Substitutions in a nanobody designed against ribosomal protein bS18

The target was bacterial small ribosomal subunit protein bS18: MATRKRIFPRQKVCRFCADKKLVIDYKEVRTLRNFVTERGKIIPRRIYGNCAKHQRKLTDAIKKARQIALLPYSGATQY

The starting nanobody (VHH) was: QVQLQESGGGLVQAGSSLRLACAATGSISGINELGWYRQAPGKQRGMVAIIFRLGFIAYADSVKGRFTISRDNAKNTVYLQMNSLKPEDTATYYCHALLIEDTGDGFDAEDYWGQGTQVTVSS

Computed backbone of the complex, before any changes:
Amino acid sequence: MATRKRIFPRQKVCRFCADKKLVIDYKEVRTLRNFVTERGKIIPRRIYGNCAKHQRKLTDAIKKARQIALLPYSGATQY
Amino acid sequence: QVQLQESGGGLVQAGSSLRLACAATGSISGINELGWYRQAPGKQRGMVAIIFRLGFIAYADSVKGRFTISRDNAKNTVYLQMNSLKPEDTATYYCHALLIEDTGDGFDAEDYWGQGTQVTVSS
């Protein structure tokens, strides 16, 4: 029979552990935008599977980018 | 509601190239990540290459410079061009889509996986 639904465990792979050339930097807005929703909310580590260290760095960078208006705060749409 | 179908796997000799394709159907406009993972026997599934909705691309260090991910939005297809294949690249390759929905109060996230395509690289 055709497989129309798949039930797989959530793949937990820290992108920053896997790709060491990726830089977590508050000035790298294109990178940071992938880790916030369209409403500007920071996506929890459980969804992407980022390790605790990289998630802390990511959260700190996003908060700093918000403070200097490189990224919107939650509830604002910049696209 | 997203369905993924891989193609392009096979048995090749070291140094050869392969191109994998993953066709996505259904409601794909909301896909947050689309990409490739691989799993060799006895190992955990690992990231190979991911393209985000905003065009950001991540590669595993072990494939960087040899593999290229690309997307054809008109055909709703993501590709993995695999060059300079090594026996260590032998694995089942899975297409993966991550959908994230901001529900205002929290997050809904769904992972979709293809059935997998075997890539075997002989020395």

All structures and binding effects described here came from computation, and none was measured.

(1) The predicted outcome for L98W, with the starting nanobody as the current lead, was no clear change. In CDR3, tryptophan lay against target I47 and Y48 as leucine had, and added a hydrogen bond to the I47 backbone. The larger side chain brought no evident advantage and was not retained.

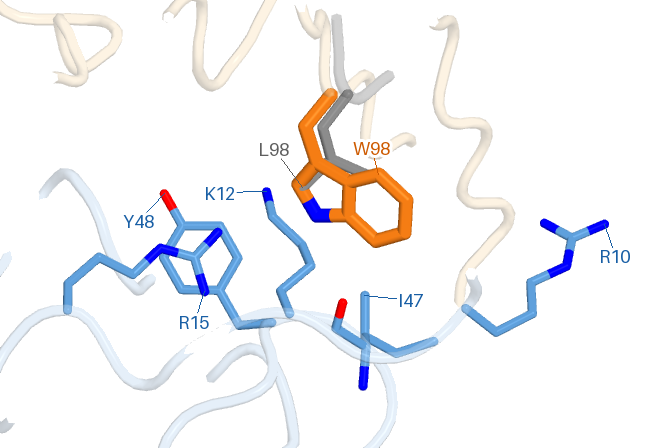
L98W is shown with the old side chain gray, the new one orange, and target residues including I47 and Y48 blue. Throughout, dashed lines are the polar contacts of just the one model drawn; the text goes by what most predictions agree on, which may be fewer bonds.

(2) Following L54Y+Y59F+L98I, the target was predicted to be bound better than by the current lead. In CDR2, Y54 kept leucine's contact with target R33 and added packing and a backbone hydrogen bond to target N34. F59 preserved a backbone bond to target D19, which needed no hydroxyl, and I98 still met target I47 and Y48. No substitution could be credited alone, and all three were carried forward.

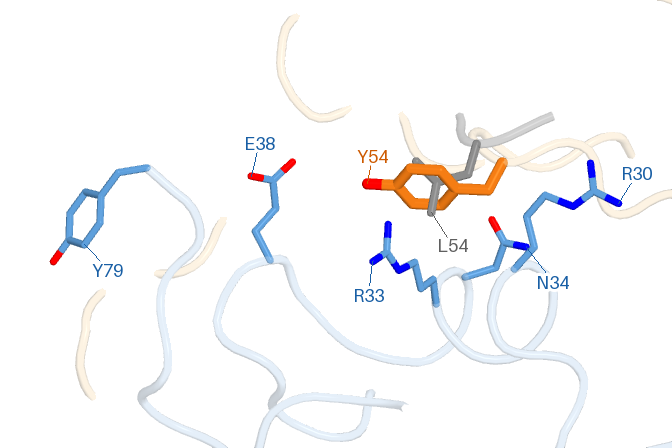
L54Y is shown with target R30, R33, N34 and E38.

(3) The I50V+D102N+D105W design was expected to bind about as tightly as the current lead. In CDR3, N102 gave up aspartate's salt bridge to target K41 and hydrogen bonds to target T37 and R39, while W105 found no stable partner. CDR2 position 50 only grazed target R15 in either form. The contacts did not explain why the lost bonds cost so little. The lead was unchanged.

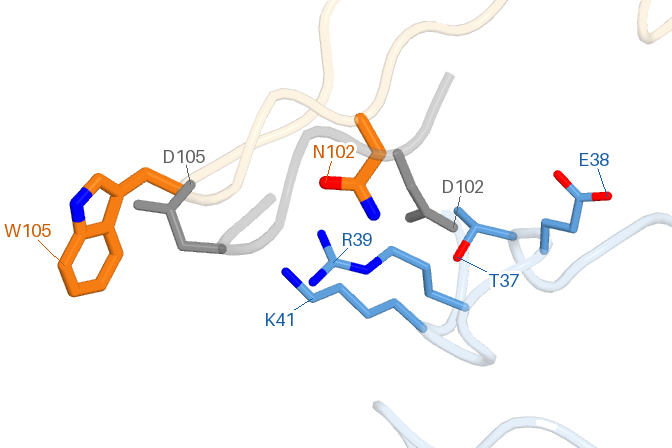
D102N+D105W is shown with target T37, E38, R39 and K41.

(4) Predicted binding worsened with E33M+Y54D. In CDR1, methionine kept the contact with target Y48 but could not replace the salt bridge to target R15. D54 hydrogen-bonded to target N34 but lacked the ring's packing against R33 and N34. Either loss could have been responsible, and both substitutions were dropped.

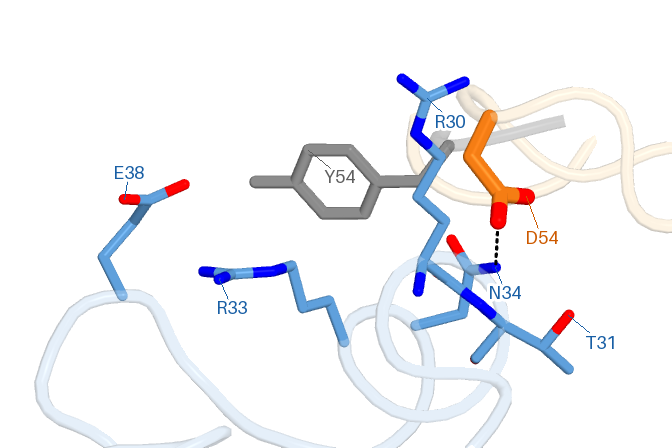
Y54D is shown with target R30, R33, N34 and E38.

(5) For N32Y+F52N+I98T, modelled binding became weaker. Y32 in CDR1 reached target T37, E38 and I43. However, CDR2 position 52 exchanged packing against target R15, N34, F35 and Y48 for a hydrogen bond to N34, and the smaller, more polar T98 largely withdrew from target I47 and Y48. Lost nonpolar contact may have outweighed the additions, and the design was set aside.

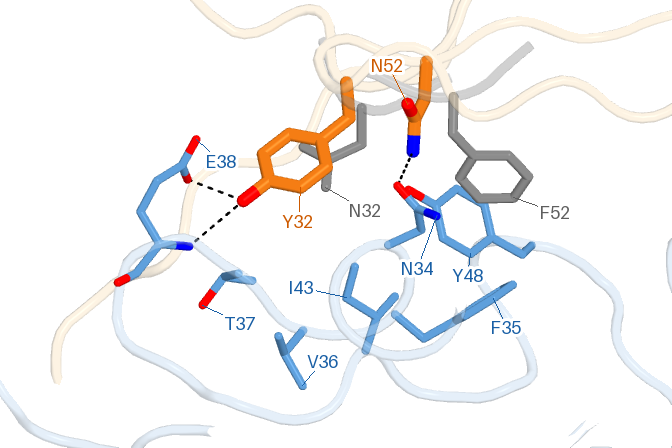
N32Y+F52N is shown with target N34, F35, T37, E38, I43 and Y48.

(6) The computed outcome for F52S, relative to the current lead, was a gain in binding. Serine retained only the contact with target N34, but nearby binder Y54 gained a backbone hydrogen bond to target R30, and binder F56 settled against target R15. Removing the rigid ring may have let CDR2 sit more favorably. F52S was carried forward.

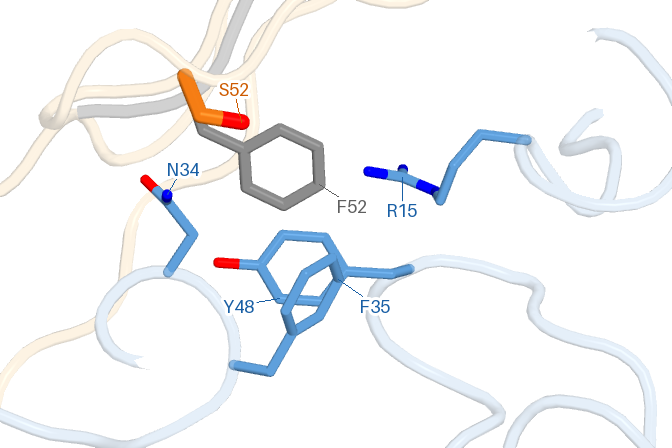
F52S is shown with target R15, N34, F35 and Y48.

(7) After A58R+G104S, the target was predicted to be bound far more weakly than by the current lead. A58 in CDR2 had rested against target R15, and G104 in CDR3 had made a backbone hydrogen bond to target R39. The variant could not be placed reliably, so its contacts were unknown. A bulky, positive side chain beside target R15 was a plausible cause. Neither substitution was kept.

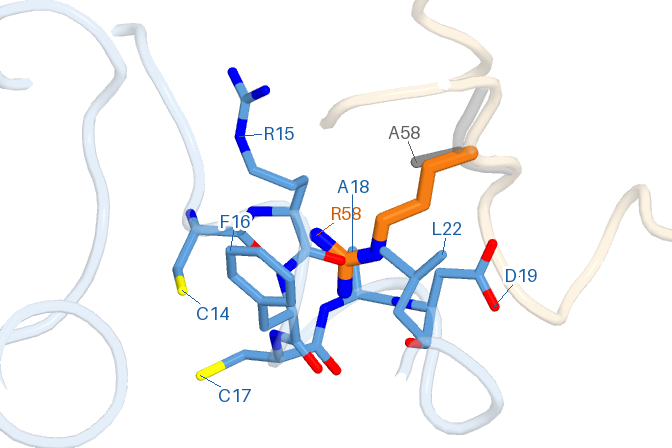
A58R, superimposed on the earlier design's pose, is shown with target R15, F16, A18, D19 and L22.

(8) The A58V design was expected to bind more weakly than the current lead. Valine still touched target R15, but framework M47 lost target V13 and R15, and framework R45 lost target Q11. This suggested that position 58 had little room for anything larger than alanine, which was retained.

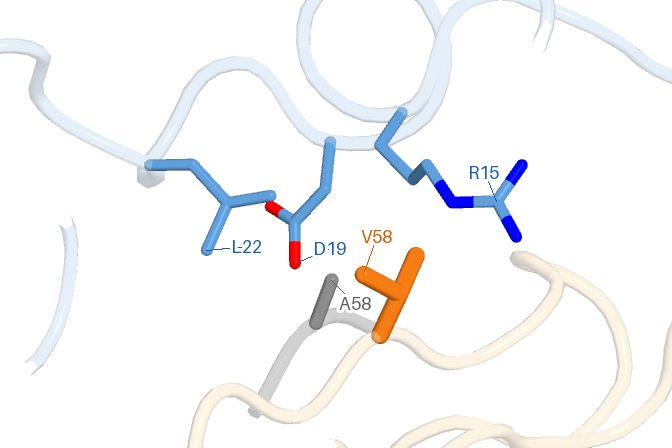
A58V is shown with target R15, D19 and L22.

(9) Predicted binding held with G104S+E110S. In CDR3, S104 lost the backbone bond to target R39, and position 110 lost a marginal contact with target R4. Neither interaction seemed essential, and the tolerance of S104 pointed to A58R as the likelier cause of the loss in design 7. The lead was unchanged.

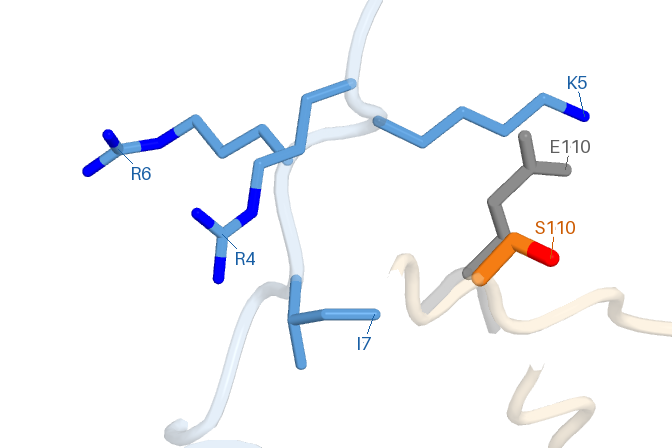
E110S is shown with target R4, K5, R6 and I7.

(10) For T103D+D105Y, modelled binding stayed about where it was. Position 103, previously without a stable partner, gained a backbone hydrogen bond to target R39, while position 105 lost its backbone bond to target K41. These CDR3 changes may have offset each other, and neither was adopted.

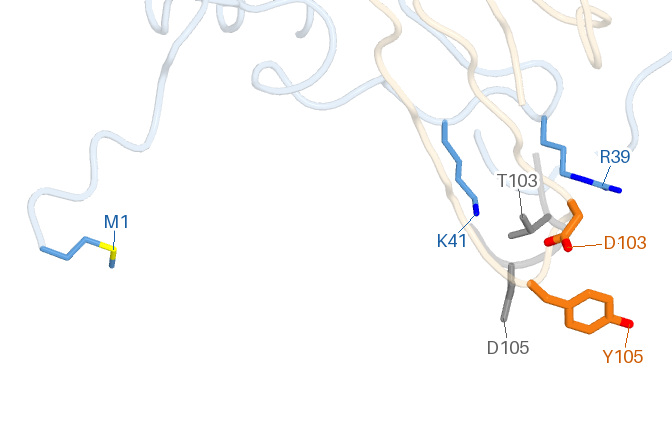
T103D+D105Y is shown with target M1, R39 and K41.

(11) The predicted result of S52Q+G104N, against the current lead, was a gain. Glutamine kept serine's contact with target N34 and extended to F35, whereas N104 only brushed target R39, to which glycine had bonded. Binder R53 also gained a backbone hydrogen bond to target N34. Longer reach without a rigid ring may have suited position 52, although its effect was not isolated. Both substitutions were carried forward.

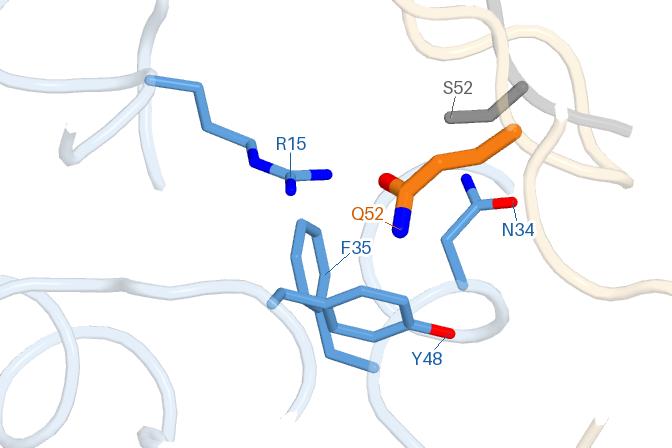
S52Q is shown with target R15, N34, F35 and Y48.

(12) Following R53H+F56E, the target was predicted to be bound less well than by the current lead. In CDR2, H53 lost arginine's salt bridge to target E38 and the backbone bond to target N34. F56 had nestled among target R15, F16, L22, T31 and F35, whereas glutamate lay against target R30 instead. A carboxylate probably suited that largely nonpolar patch poorly, but either substitution could have contributed. Both were discarded.

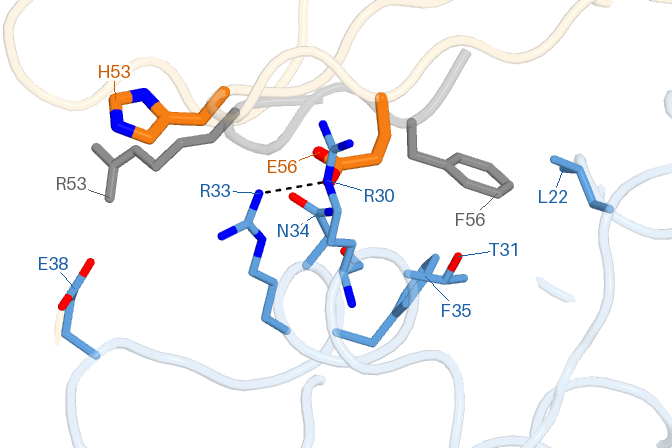
R53H+F56E is shown with target L22, R30, T31, N34, F35 and E38.

(13) The Q52M+N104D design was expected to bind more tightly than the current lead. Methionine added target Y48 to the contacts with N34 and F35, consistent with a flexible, nonpolar chain fitting against aromatic rings. D104, like asparagine, scarcely met target R39, though its negative charge may have complemented that basic region. The contributions were not separated, and both were carried forward.

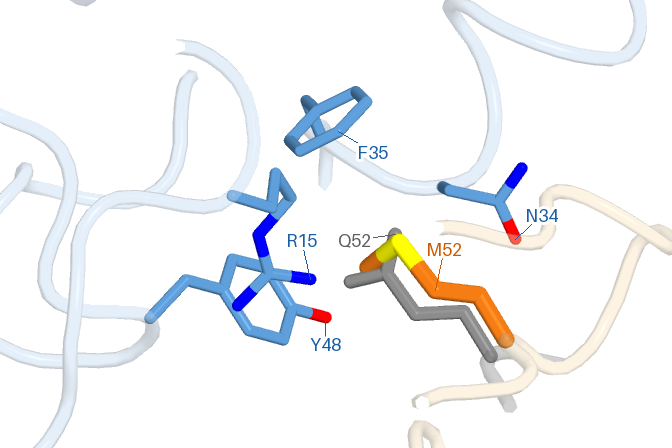
Q52M is shown with target R15, N34, F35 and Y48.

(14) Predicted binding worsened sharply with F56Q+I57T. Q56 still touched target L22 and T31 and hydrogen-bonded to N34, but lost the ring's contacts with target R15, F16 and F35. Neighboring binder position 57 was peripheral in both forms. Together with design 12, this suggested that a polar side chain could not replace aromatic packing at position 56. The lead was unchanged.

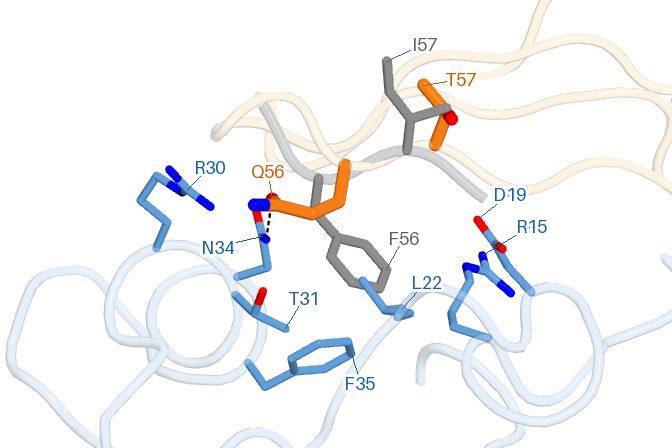
F56Q+I57T is shown with target R15, D19, L22, T31, N34 and F35.

(15) For I100S+D111V, modelled binding became much weaker. In CDR3, I100 had covered target I43, I47 and Y48, whereas serine made no lasting contact. V111 lost aspartate's salt bridge to target K12 and only skimmed the surface. Hydrophobic packing and a charge pair were removed together, so their shares of the loss were unresolved. Neither substitution was kept.

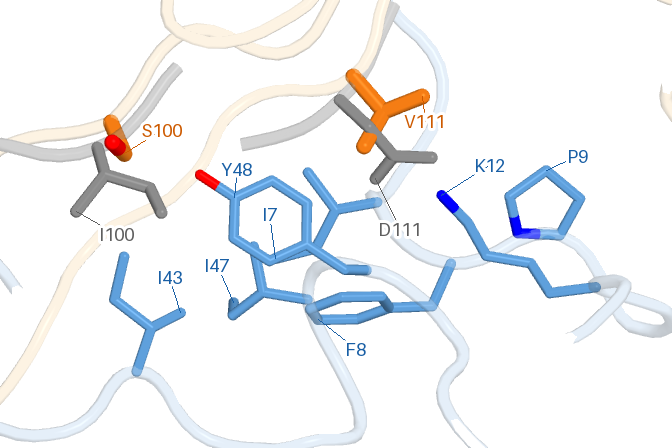
I100S+D111V is shown with target F8, K12, I43, I47 and Y48.

(16) The computed outcome for N32Y+M52F+F59Y, relative to the current lead, was a loss. Y32 added packing and hydrogen bonds to the backbone of target V36 and E38, F52 added contact with target R15, and Y59 kept the backbone bond to target D19. However, binder Y54 lost its bond to target R30, and binder F56 lost target R15. This reversed the gains of design 6, again suggesting that a ring at position 52 disturbed its neighbors. The design was set aside.

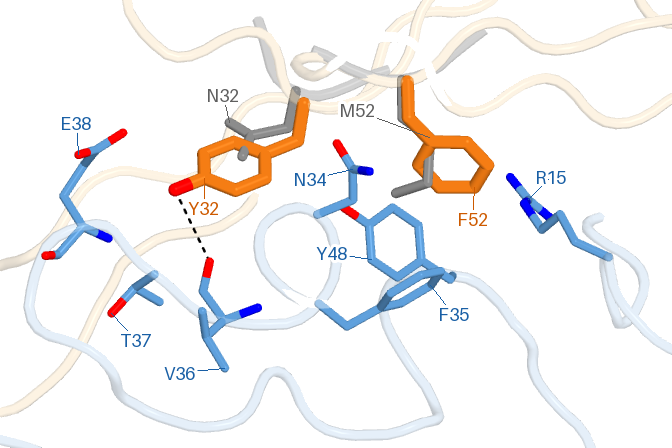
N32Y+M52F is shown with target R15, N34, F35, V36, E38 and Y48.

(17) After R53K+I57L, the target was predicted to be bound about as well as by the current lead. Lysine preserved both the salt bridge to target E38 and the backbone bond to target N34, suggesting that either positive residue could serve. L57, like isoleucine, stayed at the fringe of target D19 and L22. The lead was unchanged.

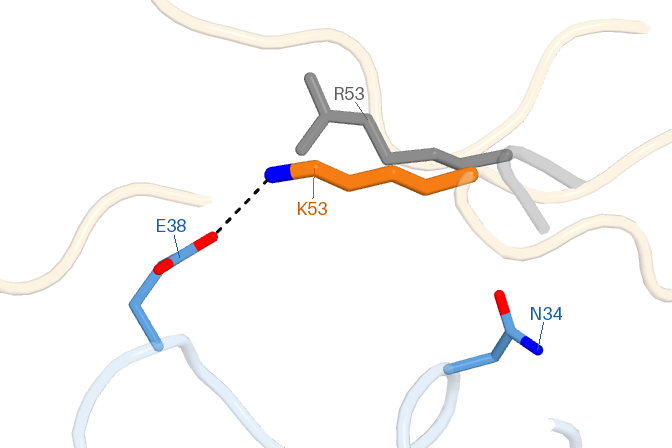
R53K is shown with target N34 and E38.

The best design overall was design 13, which differed from the start by F52M+L54Y+Y59F+L98I+G104D. It was predicted to bind far better than the starting nanobody, with moderate confidence in the modelled interface.

Its sequence was: QVQLQESGGGLVQAGSSLRLACAATGSISGINELGWYRQAPGKQRGMVAIIMRYGFIAFADSVKGRFTISRDNAKNTVYLQMNSLKPEDTATYYCHAILIEDTDDGFDAEDYWGQGTQVTVSS

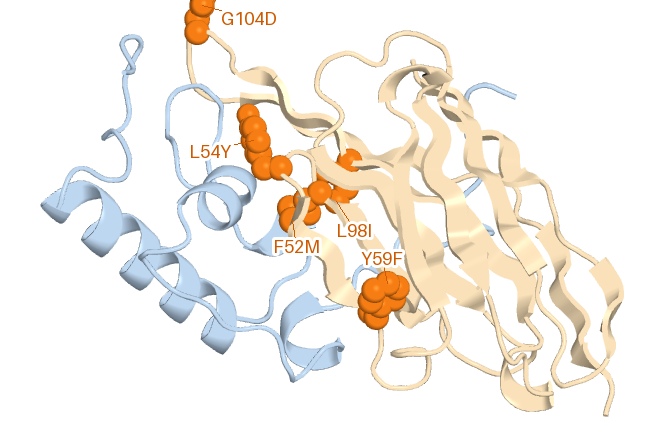
The final complex is shown with the target pale blue, the binder pale orange, and side chains that differ from the start as orange spheres.

Overall, the predictions favored nonpolar coverage of two target patches. An aromatic side chain at binder position 56 met target F16, L22 and F35, while binder I98, I100 and F107 gathered around target I47 and its neighbors. Flexible methionine at binder position 52 reached both target F35 and Y48, and tyrosine at 54 combined packing with hydrogen bonds around target R33 and N34. The favored designs also kept complementary charges, with acidic binder residues at 33 and 111 facing target R15 and K12, and arginine or lysine at 53 facing target E38. Most of these preferences were inferred from combined substitutions.

The predictions disfavored enlarging binder A58 or placing phenylalanine at 52, both tested in isolation. They also went against designs that made position 56 or 100 polar or removed those charge pairs. Binder positions 102 to 105 and 110 tolerated varied side chains. Added contacts at one residue were no guarantee of better predicted binding, particularly when its neighbors lost theirs.